# Antibody variants against a DUF2283 protein

The surface this antibody Fv covers on its target, a DUF2283 domain-containing protein from Desulfurococcaceae, consists mostly of β-strands and their neighboring loops. It mixes hydrophobic side chains with polar and charged ones, many of them acidic.

Target sequence: MEKKYFIENLGNVWIEYDRQNDILYLHFTTEIGDADEEVLSEDGDVVFRLKEGRLISVMVLNFSEKIGGTII

Starting Fv sequence: VH: EVQLVQSGAEVKKPGSSVKVSCKASGGEFLFSFISWVRQAPGQGLEWMGGIIPVIDKANYAQKFQGRVTITADESTSTAYMELSSLRSEDTAVYYCARSALAGLGGAESWGQGTLVTVSS VL: NFMLTQPHSVSESPGKTVTISCTRSSGSFGRYGAYWYQQRPGSAPTTVIYRNNKRASGVPDRFSGSIDSSSNSASLTISGLKTEDEADYYCQSSDTPYTSWVFGGGTKLTVL

Predicted starting complex, target first:
Amino acid sequence: MEKKYFIENLGNVWIEYDRQNDILYLHFTTEIGDADEEVLSEDGDVVFRLKEGRLISVMVLNFSEKIGGTII
Amino acid sequence: EVQLVQSGAEVKKPGSSVKVSCKASGGEFLFSFISWVRQAPGQGLEWMGGIIPVIDKANYAQKFQGRVTITADESTSTAYMELSSLRSEDTAVYYCARSALAGLGGAESWGQGTLVTVSS
Amino acid sequence: NFMLTQPHSVSESPGKTVTISCTRSSGSFGRYGAYWYQQRPGSAPTTVIYRNNKRASGVPDRFSGSIDSSSNSASLTISGLKTEDEADYYCQSSDTPYTSWVFGGGTKLTVL
């Protein structure tokens, strides 16, 4: 089932990588936001974080496996 | 609101192990960071480690590396902390704490605490 | 690694304002900021402030948090002090949210 998420302000996109846990964050808000809903993708690879129906961040789990290598 | 309920108090002999449980309800266990924090009598809070259930990965404070094991059982929404080779200085109240994943670097909810007494 | 330093105790009269400081030894309070926890005698901690200045659900607006980058410190301010505010208060910070939480030593607030 196709889902669409609204991003209110693309001017605030920034990326953070948690090397210890191998999680890539894509943030769509200037500050780290408080999600009221989390949705795991069908394949289990991505978490969508929402606030009042708006996408505020995306987490890519096991990120190094997805690019075929080890992150140093 | 997420509620964290811990197992009951324990009295242990030196050299033994203790396993404390932390059952979460009212929230998404999978999208949590479940942290373990202890407090010796009259002392402050000390972080021991935590687990990220969605990736099944635990991280430990250096002081406890090798003695602590933190696990999660998603089917029961329960995290566990096992501390081995107990000494009298391990006498403390052990708390679990929960934060939502992504962007939170501290606790939103706390368990009621589990007193572990290590006596010779 | 870093340490968080709090005063051992503070006291103030009901109705007045108190500020509890938390000084970080190295590096700044980053994106994850400072957290403040209240612990009444015999009870578990409860979260009062998250990410510098945001109040946890159910926390009265007389509680506020702030950061002073020039002194590299976080502050918890309680106005309109009530006797029920008598508790231990802990600050906490981390550079990464899931791998190393650092607590301050705690501050005993007495309301006289």

All structures and binding outcomes here come from computation, and none has been measured. Residues are numbered sequentially along each chain. Each mutant is built on and compared with the reference, the best design so far, which is initially the starting Fv.

## Mutant 1

Heavy-chain L30 grazes target L40, while light-chain Y50 hydrogen-bonds to target D34 and light-chain K54 forms a salt bridge with target E31. What does heavy-chain L30M with light-chain Y50V and K54Y do?

The combination is predicted to be harmless, and the reference stays. None of the new residues holds a steady contact, and light-chain R51 loses its salt bridge to target D34. Heavy-chain R98 pairs with that aspartate instead, which may compensate.

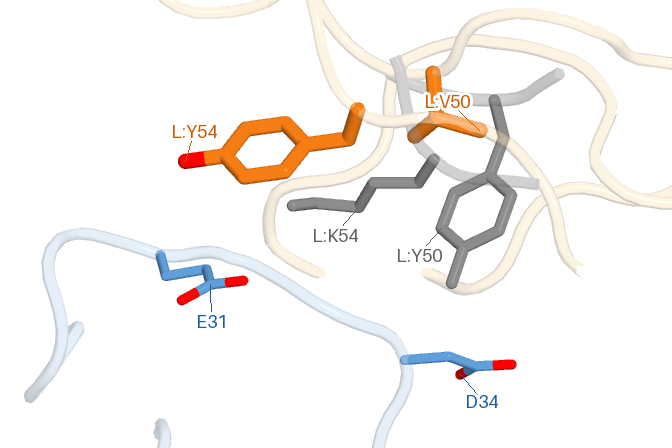
Light-chain K54Y and Y50V near target E31 and D34, with old side chains gray, new ones orange and target residues blue. Only one of the repeated predictions is pictured each time, with dashes for its possible hydrogen bonds; only those that persist from model to model count as bonds in the text.

## Mutant 2

Heavy-chain L101 touches target M59 and hydrogen-bonds through its backbone to target R49. Light-chain R31 lies against target W14 and I32, and light-chain T99 against target Q20. How does heavy-chain L101F with light-chain R31Y and T99Y fare?

The modelled interaction gets weaker, so the substitutions are dropped. The complex cannot be placed reliably. The aromatic rings may be hard to accommodate, but no single one can be blamed.

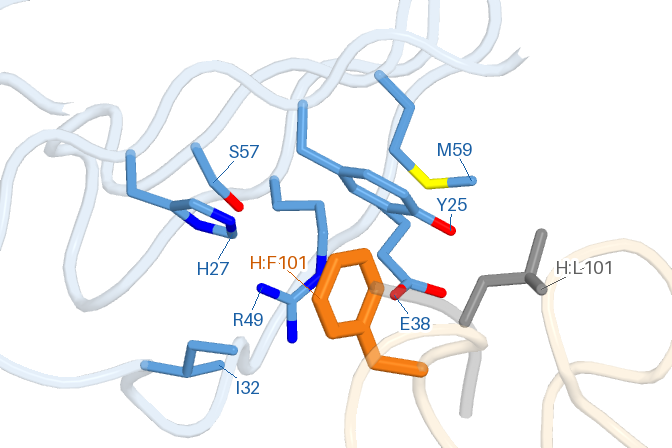
Heavy-chain L101F amid target residues including Y25, R49 and M59.

## Mutant 3

Light-chain R51 rests on target I32, hydrogen-bonds to its backbone and forms a salt bridge with target D34. What follows from R51Y?

Predicted affinity is about the same, and the reference stays. Tyrosine keeps the backbone hydrogen bond. The salt bridge goes, as does that between light-chain K54 and target E31, suggesting that both are dispensable here.

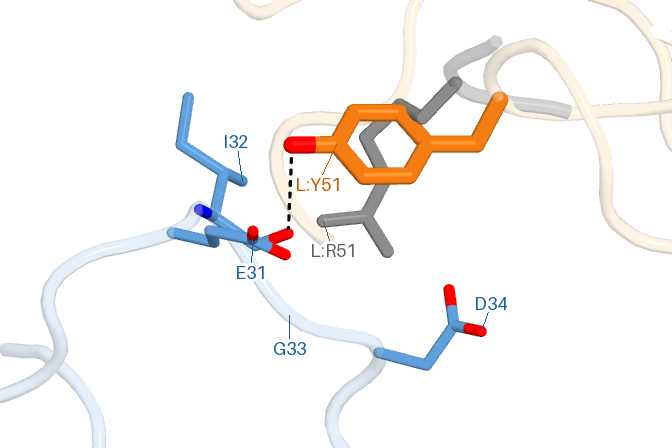
Light-chain R51Y beside the target stretch from E31 to D34.

## Mutant 4

Heavy-chain K57 touches target Q20 and N21, heavy-chain G103 skims target Y25 and I32, and light-chain K54 pairs with target E31. What happens with heavy-chain K57A and G103Y plus light-chain K54N?

This mutant is expected to be a much weaker binder and is set aside. No dependable binding geometry emerges. Since mutant 1 tolerates replacing light-chain K54, suspicion falls on the heavy chain, where tyrosine may not fit in glycine's place.

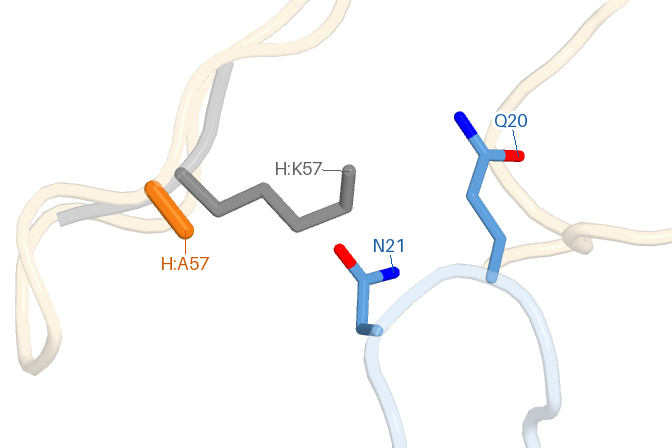
Heavy-chain K57A beside target Q20 and N21.

## Mutant 5

Light-chain Y32 hydrogen-bonds to target E16 and leans on target I32. Does Y32I change the picture?

The substitution is predicted to be harmless, though it is not kept. Isoleucine makes no lasting target contact, so the tyrosine's interactions appear to add little.

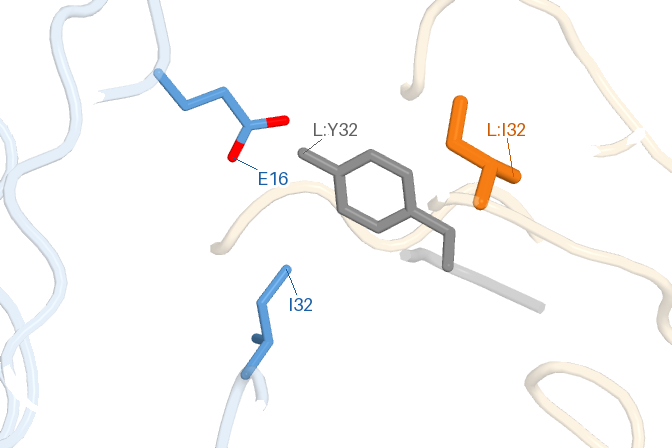
Light-chain Y32I near target E16 and I32.

## Mutant 6

Heavy-chain F31 sits against target E38, L40 and V47. What is the effect of F31L?

The modelled interface improves, and this mutant becomes the reference. Leucine still touches target E38 and V47, while heavy-chain I55 reaches target I23 and light-chain T99 gains a hydrogen bond to target N21. A smaller hydrophobic side chain may let the Fv settle better against the strands.

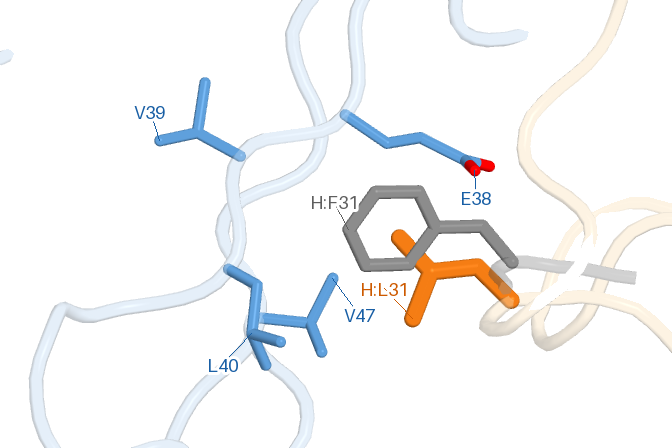
Heavy-chain F31L with target E38, V39, L40 and V47.

## Mutant 7

Light-chain R31 now hydrogen-bonds to the backbone of target T30, besides touching target W14 and I32. How does R31N compare?

The modelled interaction holds level, and the reference stays. Asparagine retains only the contact with target I32. New packing elsewhere, including heavy-chain L31 on target L40, may offset the losses.

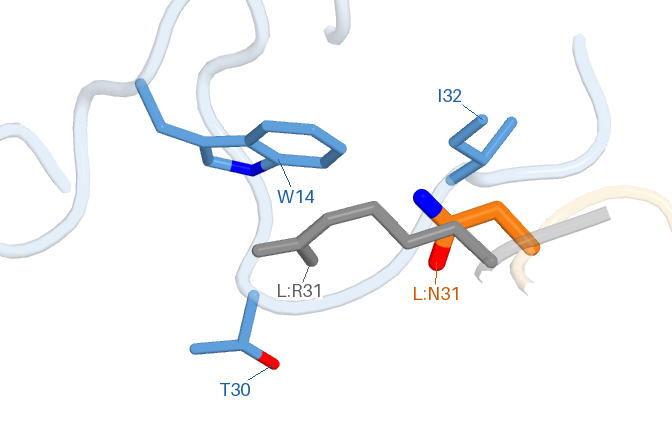
Light-chain R31N near target W14, T30 and I32.

## Mutant 8

Heavy-chain E28 has no steady target partner, whereas light-chain Y32 touches target E16 and I32 and hydrogen-bonds to the former. What comes of heavy-chain E28N with light-chain Y32R?

The pair is expected to enhance affinity, and both enter the reference. Arginine forms a salt bridge with target E16 and still touches target I32, while asparagine finds no partner. The salt bridge is the likelier cause, although removing a negative charge facing an acidic target could also help.

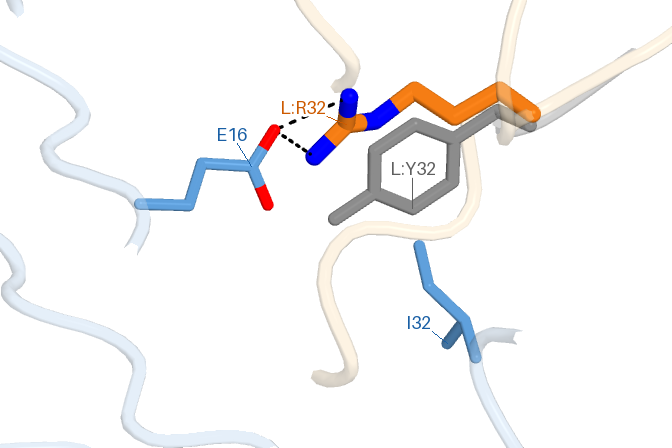
Light-chain Y32R with target E16 and I32.

## Mutant 9

Heavy-chain A100 only brushes target E38. What does A100R bring?

Expected affinity hardly moves, so alanine stays. Arginine hydrogen-bonds to the backbone of target A35 but forms no salt bridge, suggesting that added positive charge is not sufficient by itself.

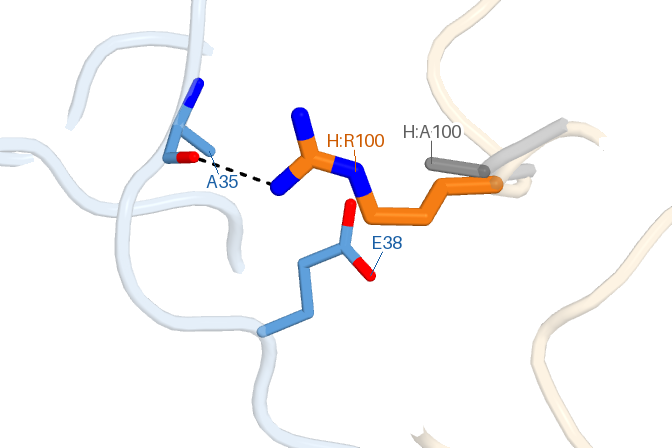
Heavy-chain A100R near target A35 and E38.

## Mutant 10

Heavy-chain G103 makes glancing contact with target Y25 and I32. How does G103A fare?

It is predicted to be harmless, and the reference is unchanged. Alanine just grazes target I32. There seems to be room for a methyl group, though perhaps not for the ring in mutant 4.

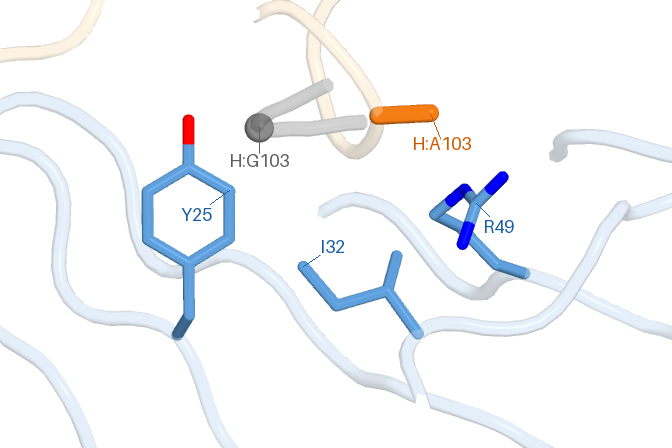
Heavy-chain G103A with target Y25, I32 and R49.

## Mutant 11

Heavy-chain I55 and A102 touch target L61 and R49, respectively, and heavy-chain A100 brushes target E38. What do I55Q, A100N and A102L do together?

They are expected to reduce affinity and are dropped. Glutamine hydrogen-bonds to the target's N21 backbone and N62, and trades target L61 for I23. Asparagine makes only faint contacts, and leucine stays on target R49. Burying polar groups or crowding CDR-H3 may cost more than the new bonds return.

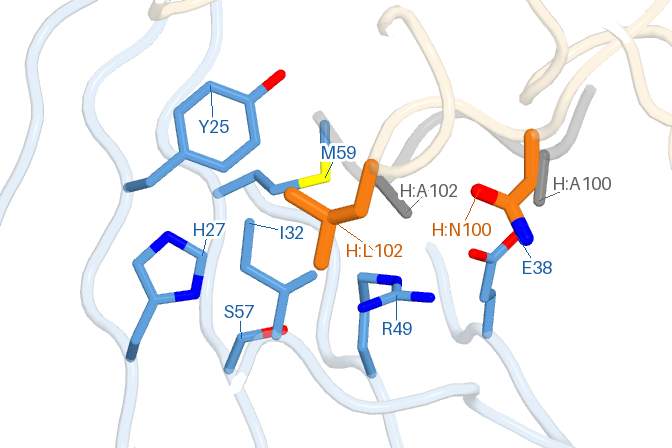
Heavy-chain A102L and A100N amid target residues including Y25, E38 and R49.

## Mutant 12

Heavy-chain I52 rests on target N21. Does I52L make a difference?

The modelled interaction is about as strong as before, so the reference stays. Leucine keeps the contact, as might be expected of an isomer. Elsewhere, gains such as a hydrogen bond from the heavy-chain L101 backbone to target R49 seem to balance lost packing.

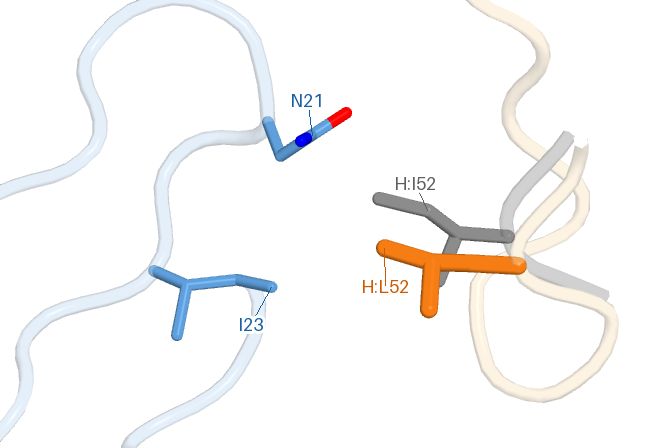
Heavy-chain I52L beside target N21 and I23.

## Mutant 13

Heavy-chain I55 and L101 lie against target L61 and M59, respectively. Light-chain Y98 touches target N21 and hydrogen-bonds to target Y25. What results from heavy-chain I55Y and L101I with light-chain Y98R?

The modelled interface deteriorates, and none is kept. Tyrosine adds hydrogen bonds to the backbone of target N21 and N62, and isoleucine touches target I23 and M59, but arginine scarcely reaches target D18. Losing the light-chain tyrosine's interactions, along with heavy-chain V54's contact with target L40, may outweigh the gains.

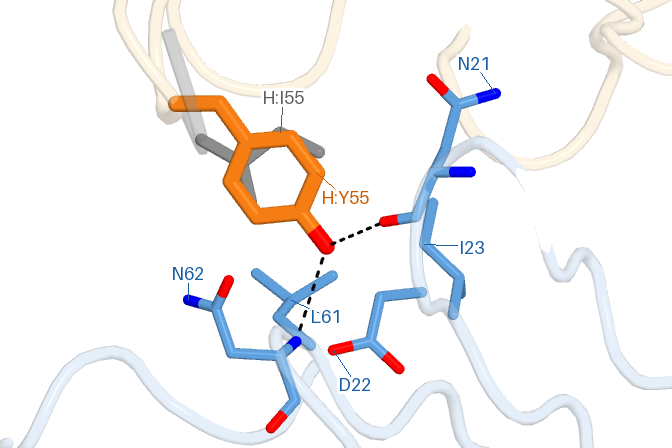
Heavy-chain I55Y amid target residues including N21, I23, L61 and N62.

## Mutant 14

Heavy-chain I52 touches target N21, light-chain R31 touches target W14, and light-chain Y50 lies against and hydrogen-bonds to target D34. What about heavy-chain I52L with light-chain R31K and Y50K?

The set is predicted to be helpful and joins the reference. Light-chain K50 forms a salt bridge with target D34, while light-chain K31 touches target W14 and I32 and hydrogen-bonds to the target T30 backbone. Leucine stays on target N21. Because I52L alone is neutral, one or both lysines probably contribute.

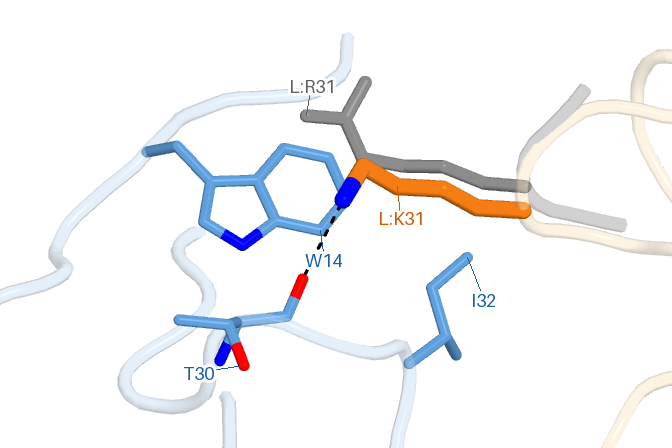
Light-chain R31K with target W14, T30 and I32.

## Mutant 15

Heavy-chain A100 brushes target E38, light-chain K50 pairs with target D34, and light-chain R51 hydrogen-bonds to the target I32 backbone. How does heavy-chain A100I with light-chain K50R and R51Y compare?

The modelled interaction gets much weaker, and the reference stays. Arginine keeps the salt bridge, tyrosine rests on target I32 without the hydrogen bond, and isoleucine makes only marginal contacts. Heavy-chain L52 loses target N21, and heavy-chain L101 its bond to target R49. R51Y is tolerated in mutant 3, so the combined bulk may be shifting the Fv.

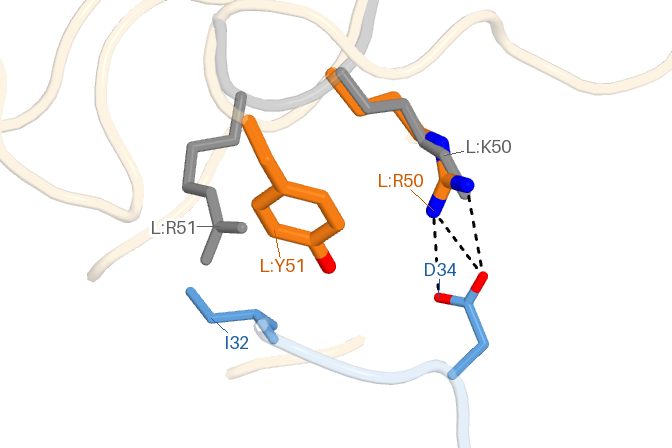
Light-chain R51Y and K50R near target I32 and D34, with the reference overlaid on the new pose.

## Mutant 16

Heavy-chain L101 touches target M59, and heavy-chain A102 nestles against target A35, E37 and E38. Between them, their backbones hydrogen-bond to target A35, E38 and R49, while the light-chain Y98 backbone bonds to target N21. What follows from heavy-chain L101F and A102I with light-chain Y98F?

The combination is predicted to be harmful and is dropped. Heavy-chain F101 merely skims target E38, heavy-chain I102 moves onto target M59, and light-chain F98 touches target I23. Those backbone hydrogen bonds all disappear, plausibly because larger side chains displace CDR-H3.

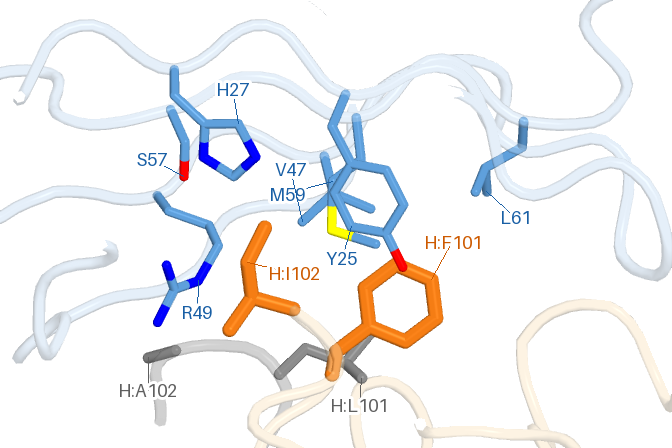
Heavy-chain A102I and L101F near target residues including Y25, R49 and M59, with the reference overlaid on the new pose.

## The overall picture

Mutant 14 ranks highest and is expected to be a much stronger binder than the starting Fv, with a confidently modelled interface. It carries heavy-chain E28N, F31L and I52L, and light-chain R31K, Y32R and Y50K.

Final Fv sequence: VH: EVQLVQSGAEVKKPGSSVKVSCKASGGNFLLSFISWVRQAPGQGLEWMGGILPVIDKANYAQKFQGRVTITADESTSTAYMELSSLRSEDTAVYYCARSALAGLGGAESWGQGTLVTVSS VL: NFMLTQPHSVSESPGKTVTISCTRSSGSFGKRGAYWYQQRPGSAPTTVIKRNNKRASGVPDRFSGSIDSSSNSASLTISGLKTEDEADYYCQSSDTPYTSWVFGGGTKLTVL

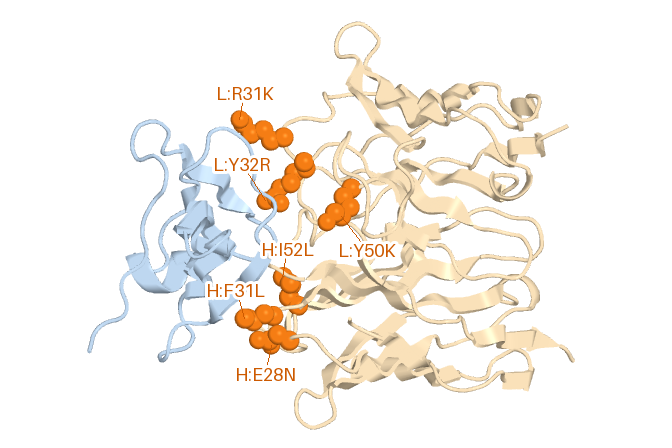
The final complex, with the target pale blue, the binder pale orange and side chains that differ from the start as orange spheres.

On the light chain, the predictions favor positive side chains with specific acidic partners: R32 for target E16 and K50 for target D34, although neither is tested alone. Light-chain K31 and R51 add hydrogen bonds to the target backbone, but those positions show some tolerance for other residues.

On the heavy chain, they favor medium-sized aliphatic residues: L31 over target E38 to L40, V54 and I55 on target L61, and L101 on target M59. Leucine or isoleucine suits heavy-chain position 52, and heavy-chain N59 supplies hydrogen bonds to target Q20 and N21. Small residues at heavy-chain positions 102 and 103 appear to let the CDR-H3 backbone reach target A35, E38 and R49.

The predictions argue against crowding heavy-chain positions 101 to 103 and against replacing heavy-chain I55 or light-chain Y98. They also disfavor enlarging heavy-chain A100 while altering light-chain K50 and R51. Each of these warnings rests on combined substitutions, but together they suggest that preserving a close fit matters more than adding bulk or contacts.